Target, an immunoglobulin V-set domain-containing protein from the fish Myripristis murdjan: MVVHRNHFSLSVSHYLSAGKIQVNVNKDVYQVEENSNITMEWTFTPIMPLTDLRIYFSSEYKWVYYLRDGVEQPEYRDEQFTGRVQVDKDELRKGNIRLHLSSLRTNDSGSYRCVVPTRDGVTVAKSSLKVTGK

Starting binder, a 70-residue minibinder: MTERERRALEILKKYPDMNPEEFFDYLMDKFLREMKKASPGEREELKKRFFENKEENNELFEEGKRLLER

Predicted starting complex, target first:
């Protein structure tokens, strides 16, 4: 209760005072078996059109996915993630950040950062992924 | 003035006309250019340095902006 009330108050107050966008972490830790698929989720309030949005994801010093002004930037992506990562732009327009990873390997485990830069600052949200061997 | 405040103002003096989004883009573009020049053996260290420094550099840039507003 206290955390929920504080989170609600801080969301409105923090946004107005700090000028950064707020990104909510839906789940701190994901655990799945190798060869499965996962969707990591965050949420934000979409006050800008997709053509003004920058968002990137990284894990363990590797680029996972990068969107600049609504356009994917595949030249940054680490070869580890090539062909296995997608972000749904229609959900992104609604404020739903859904990072889809497929054919998971144990070396996909790590801390994942969802980063949203705006004119007023850079917001970072984190979740961890543990991929266990069969 | 703290050492962190001094470093923040030094970064801002180098890039006085950028907002945080533009500074972020500048760092990303610089990283890509450096990666294209790097040999395969150099790329792993370059990635490590970039990711270790990026958050602090963005934080210092934002701090510099706040200090100018005082």

The site is a face of the target's β-strands and their adjoining loops. It combines aromatic residues (Y56, Y61, W63, Y66, Y76) and a nonpolar patch (V115, P117, V122) with charged groups, including K20, R54, R68, D78, R113 and R119. The binder covers it with its second and third helices.

Each variant is built on the template, the best design so far, and compared with it. All structures and effects described here are model predictions, untested by experiment.

## Variant 1: F24V and F51W

The F24V/F51W variant is predicted to bind more weakly than the template. In helix 2, F24 lies against the target's Y56, Y66, V115, P117 and V122, whereas the small valine reaches only P117. In helix 3, tryptophan keeps most of F51's partners and adds target Y56 and R113, but binder residue 52 loses its hold on target Y61. Lost packing at 24 is a plausible cause, though the two effects cannot be separated.

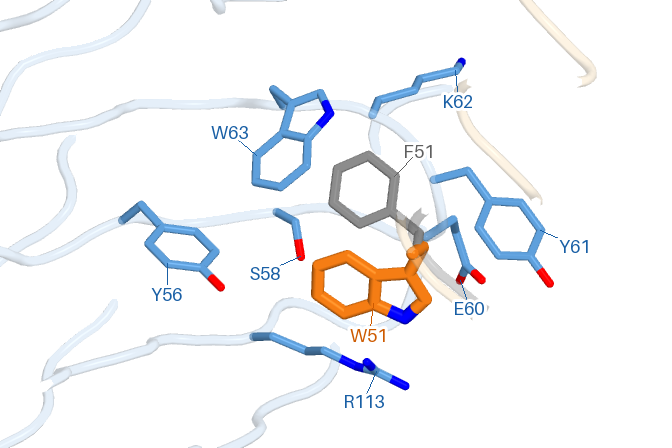
F51W near target Y56, S58, Y61, W63 and R113, with the old side chain gray, the new one orange and target residues blue. The close-ups each come from a single predicted structure, whose polar contacts are dashed; some don't hold up in repeat predictions, and the text doesn't count them.

## Variant 2: K48D and E55I

Predicted affinity following K48D and E55I turns out much lower. In the template's third helix, K48 rests against target Y61 and E55 forms a salt bridge with target R113. Aspartate shortens the first side chain and reverses its charge, while isoleucine cannot pair with arginine. The variant has no reliable modelled placement, so these explanations remain inferences.

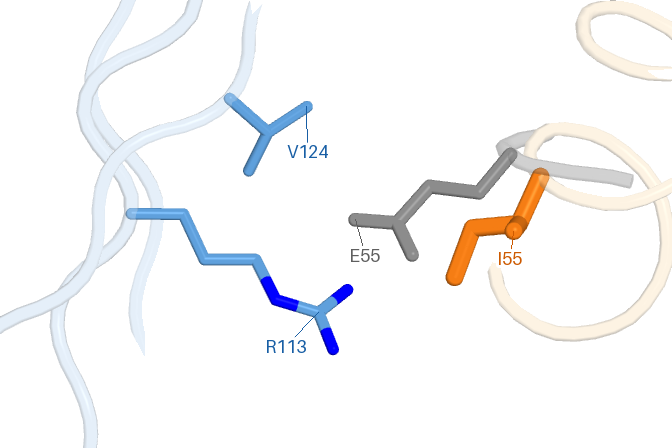
E55I beside target R113 and V124, with the variant laid onto the earlier design's pose.

## Variant 3: L32M and K47Y

For binding to the target, L32M with K47Y is predicted to be strongly detrimental. L32 in helix 2 contacts target E75 and Y76, and K47 in helix 3 pairs with target D78. Methionine is a fairly mild replacement, but tyrosine removes a positive charge. That loss may matter, although the binding mode is too uncertain to show new contacts.

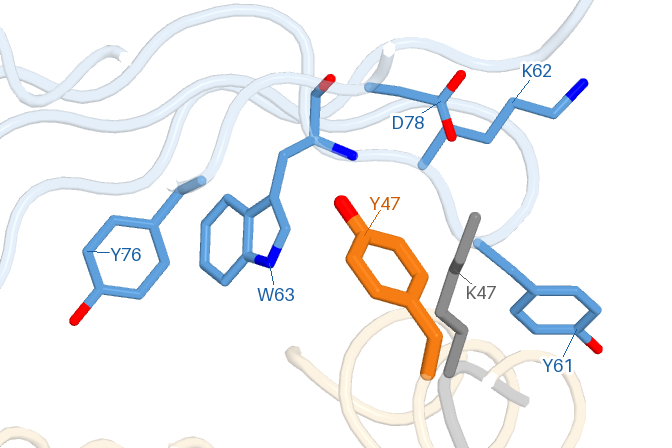
K47Y near target W63, Y76 and D78, superimposed on the earlier design's pose.

## Variant 4: D29I and K48M

The D29I/K48M variant is expected to bind far more weakly than the template. Isoleucine removes the carboxylate through which D29, in helix 2, pairs with target R68. Methionine keeps much of K48's length beside target Y61, but not its charge. Again no dependable complex emerges, and either substitution could be responsible.

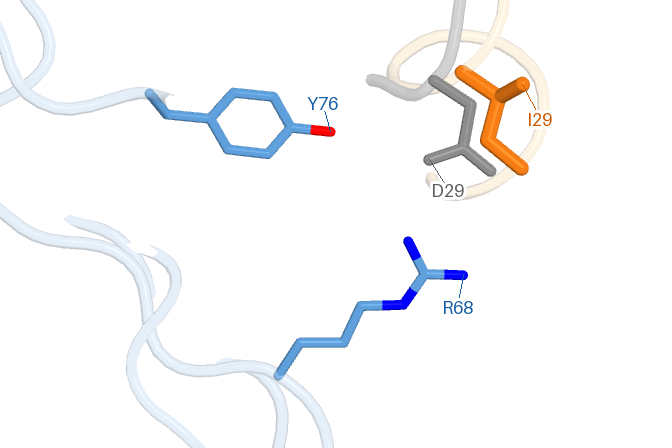
D29I beside target R68 and Y76, placed on the earlier design's pose.

## Variant 5: E21W and N58I

Computed affinity following E21W and N58I comes out lower. E21, early in helix 2, forms a salt bridge with target R54 and a backbone-to-backbone hydrogen bond with target T118. Tryptophan spreads onto the target's D52 and R119 but loses both polar links. In helix 3, I58 touches target V122 as the asparagine did, while binder F24 loses that contact. The added bulk seemingly fails to repay these losses.

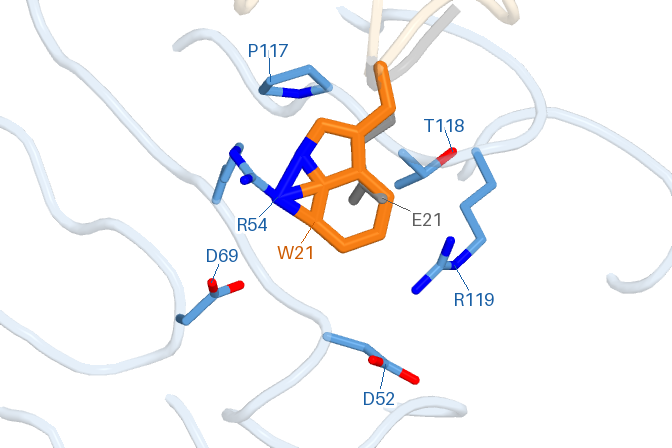
E21W among target D52, R54, T118 and R119.

## Variant 6: E21N and K47M

In the model, combining E21N with K47M is highly detrimental to binding. Both substitutions neutralize a charge, removing the basis for the salt bridges to target R54 and D78, respectively. The binder's position becomes uncertain, so the cost cannot be divided between them.

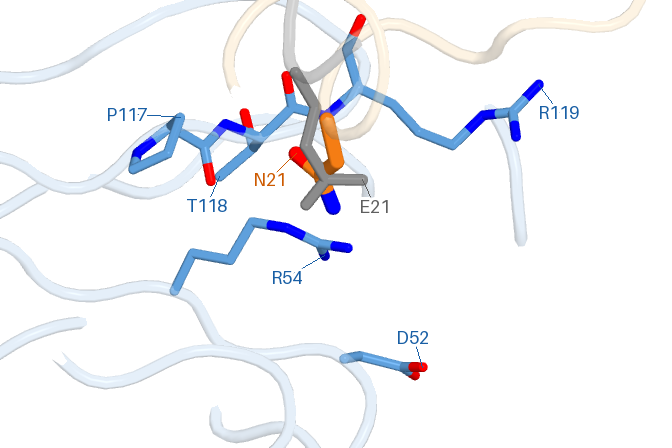
E21N near target R54, P117, T118 and R119.

## Variant 7: E21L and L32S

The E21L/L32S variant is predicted to bind more strongly than the template. Leucine gives up the salt bridge to target R54 but stays against that residue, keeps the backbone hydrogen bond to target T118, and adds contacts with P117 and R119. A medium-sized nonpolar side chain may suit the proline ring and the arginines' hydrocarbon stems, with binder D25 still there to pair with R54. Serine at 32 only grazes target Y76, so the contacts point toward L21 without proving its role. Both substitutions enter the template.

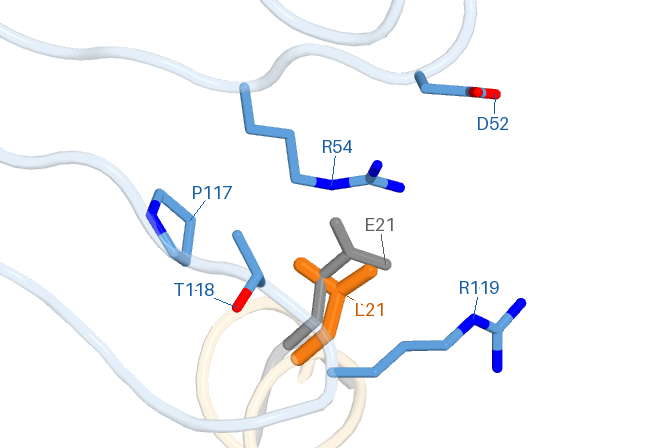
E21L against target R54, P117, T118 and R119.

## Variant 8: L21F and F50Y

Modelled affinity following L21F and F50Y is much lower. Phenylalanine at 21 retains the backbone bond to target T118 but loses P117. In helix 3, F50 leans on target W63, whereas tyrosine, with its added hydroxyl, finds no lasting partner. Binder F31 also leaves W63, and binder D25 loses its salt bridge to target R68, suggesting a wider disturbance of the fit. The template is unchanged.

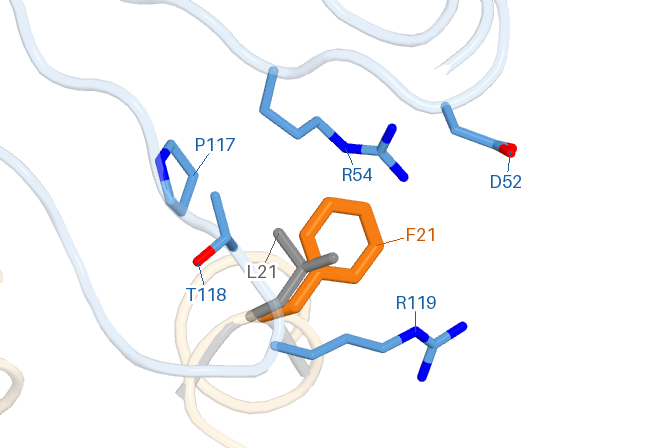
L21F near target R54, P117, T118 and R119, with the old binder laid onto the new pose.

## Variant 9: L21Y and K48Y

For target binding, L21Y with K48Y is computed to be very unfavorable. One tyrosine replaces the leucine lying against target R54 and P117, and the other a lysine that now only brushes target Y61. No trustworthy pose results. Tryptophan, phenylalanine and tyrosine at 21 have each appeared in a poorer variant, hinting that rings fit badly here, though each came with a second substitution.

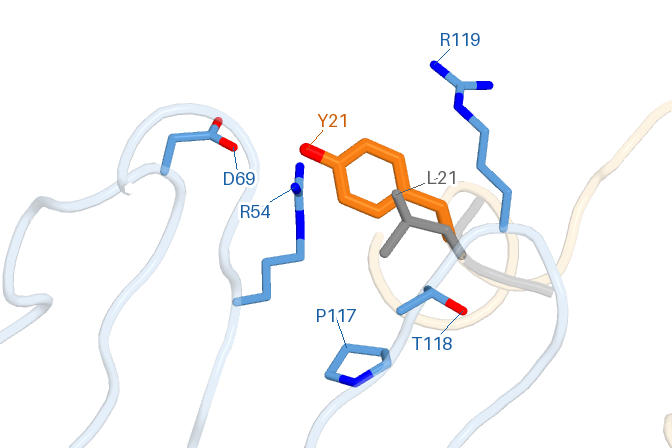
L21Y near target R54, P117 and R119, overlaid on the earlier design's pose.

## Variant 10: E52D and K54F

The E52D/K54F variant is expected to show stronger binding than the template. Both positions lie in helix 3. The template's E52 simply rests against target Y61, while the shorter aspartate forms a hydrogen bond with it. F54 meets target Y56 as the lysine did, but offers an aromatic surface without a charge. Binder F50 also gains Y56 as F24 lets go of it. Either the hydrogen bond or this aromatic cluster could explain the gain, and both substitutions are carried forward.

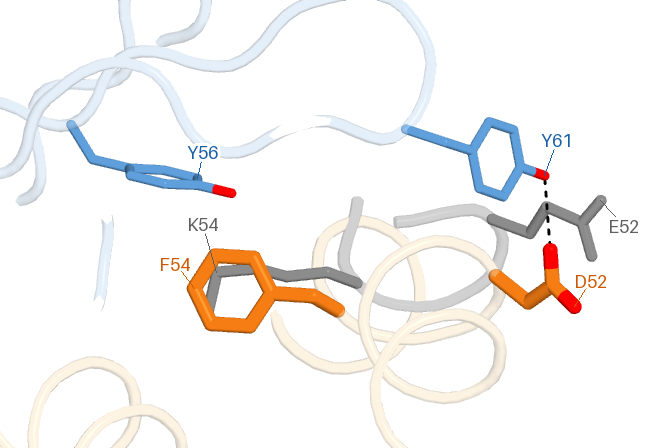
E52D and K54F with target Y61 and Y56.

## Variant 11: F51W and E62D

Binding affinity following F51W and E62D is predicted to fall sharply. Tryptophan reaches target Y56 and R113 but abandons K62 and W63, and binder F50 loses target Y56 and Y76. Further along helix 3, E62 pairs with target K20 and hydrogen-bonds to the backbone of target V122. Aspartate has the same charge yet makes neither link, probably because it is one methylene too short.

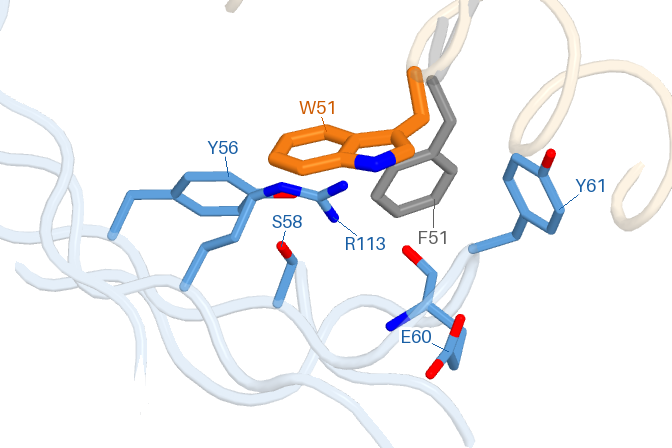
F51W near target Y56, S58, Y61 and R113, with the old binder superimposed on the new pose.

## Variant 12: K47E and F51V

For binding to the target, K47E with F51V is predicted to be detrimental. Glutamate gains a hydrogen bond to the backbone of target W63, but puts a negative charge close to target D78, where lysine made a salt bridge. Of F51's partners on the target, S58, Y61, K62 and W63, valine keeps only Y61. Binder D52 also loses its hydrogen bond. Repulsion and reduced packing may both contribute.

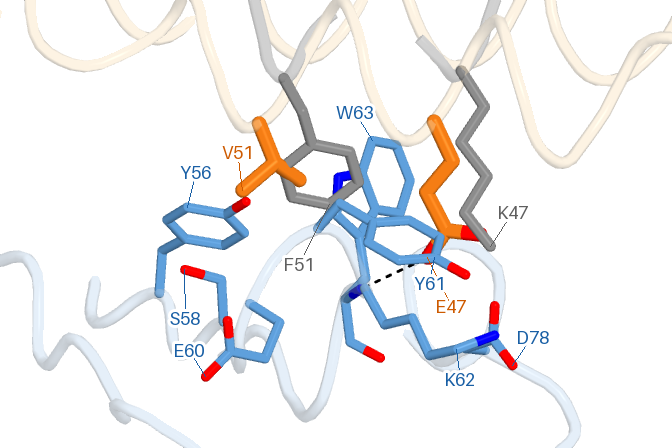
F51V and K47E near target S58, Y61, K62, W63 and D78.

## Variant 13: L12I and F31T

The L12I/F31T variant is expected to bind more tightly than the template. Position 12, in helix 1, has no persistent contact with the target before or after. In helix 2, threonine touches target W63 and Y76 just as phenylalanine did. Nearby, binder S32 settles against Y76 and binder F24 gains target V122. The smaller side chain may let the helix seat better, but the contacts offer no clear explanation. The template takes both substitutions.

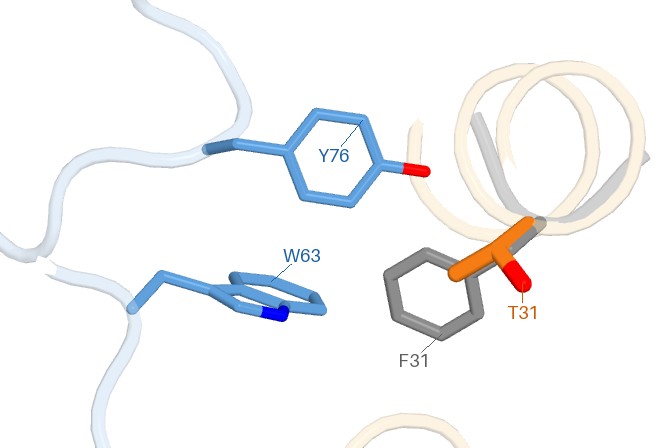
F31T beside target W63 and Y76.

## Variant 14: N19D and D52E

Computed affinity following N19D and D52E is essentially unchanged. In the loop before helix 2, aspartate adds a salt bridge to asparagine's existing contact with target R119, and binder E22 pairs with that arginine too. Meanwhile, glutamate at binder position 52 loses the hydrogen bond to target Y61 and hardly meets it. Gain and loss may cancel, or both may be small. Neither substitution is kept.

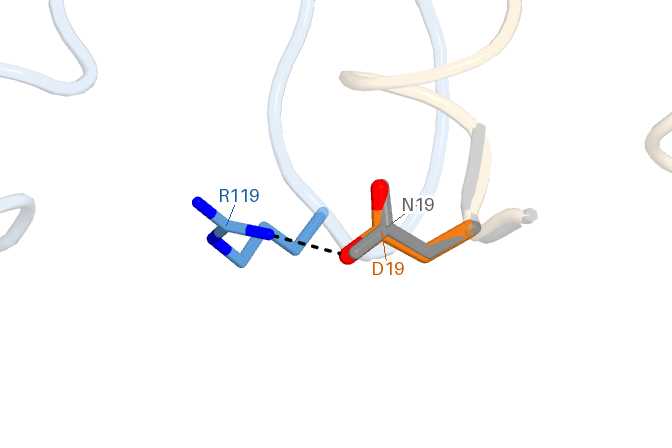
N19D beside target R119.

## Variant 15: N19D and K47R

In the predictions, N19D with K47R is about neutral for binding. Binder D19 and E22 again pair with target R119. Arginine preserves K47's contact with target W63 and its salt bridge to D78, adding a hydrogen bond to the backbone of Y61, while binder L21 loses some contact with target T118. These extra polar links bring no evident gain, perhaps because water competes for them. The template stays as it is.

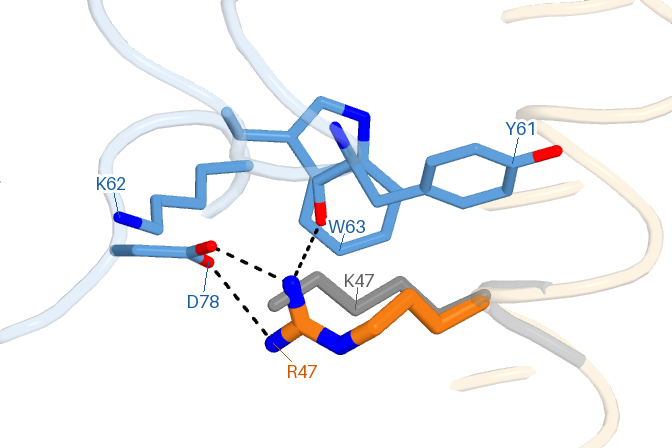
K47R near target Y61, K62, W63 and D78.

## Variant 16: F24V and F54L

The F24V/F54L variant is expected to bind much more weakly than the template. Valine again reaches only target P117, giving up Y66 and V122. Leucine makes just glancing contact with target Y56, where F54 sat firmly, and with R113. Binder S32 also loses its hydrogen bonds to target E75 and Y76. New hydrogen bonds from binder D25 and D29 apparently cannot make up for the missing rings.

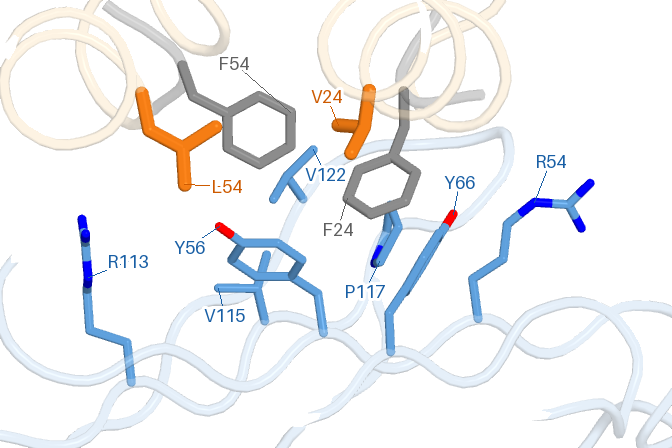
F24V and F54L near target Y56, Y66, R113, P117 and V122.

## What the target favors

The best design carries L12I, E21L, F31T, L32S, E52D and K54F. It is predicted to bind far better than the starting binder, with a confidently modelled interface.

Final binder: MTERERRALEIIKKYPDMNPLEFFDYLMDKTSREMKKASPGEREELKKRFFDNFEENNELFEEGKRLLER

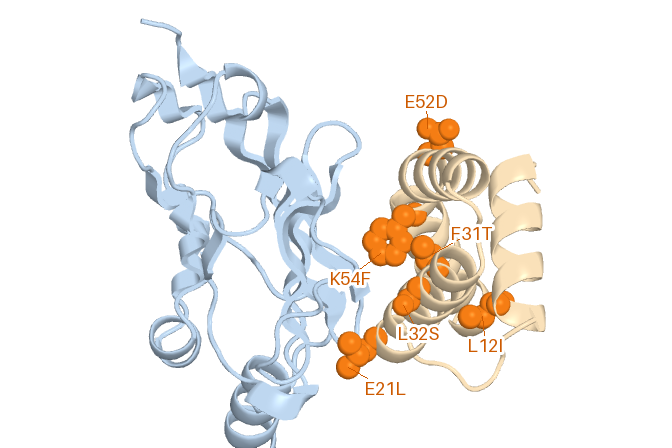
The final complex, with the target pale blue, the binder pale orange and side chains that differ from the start as orange spheres.

Because substitutions came in pairs, preferences at single positions are inferences. The predictions favor a core of binder phenylalanines: F24 against target Y66, P117 and V122, F50 and F54 against Y56, and F51 beside Y61 and W63. They also favor leucine at 21 against target P117, with its backbone bonded to T118, and accommodate small polar residues at 31 and 32 beside target Y76.

Around this core, the favored binder matches the target's charges: D25 and D29 face target R54 and R68, E55 faces R113, E62 reaches K20, and lysine or arginine at 47 faces D78. Binder D52 supplies a hydrogen bond to target Y61, while extra salt bridges to target R119 show no net benefit.

The predictions argue against shrinking the rings at binder positions 24, 51 or 54, enlarging those at 50 or 51, placing an aromatic residue at 21, shortening E62, or removing the charge at 29, 47 or 55. They also favor leaving K48 in place, since every variant that replaces it fares far worse, although its light contact does not explain why.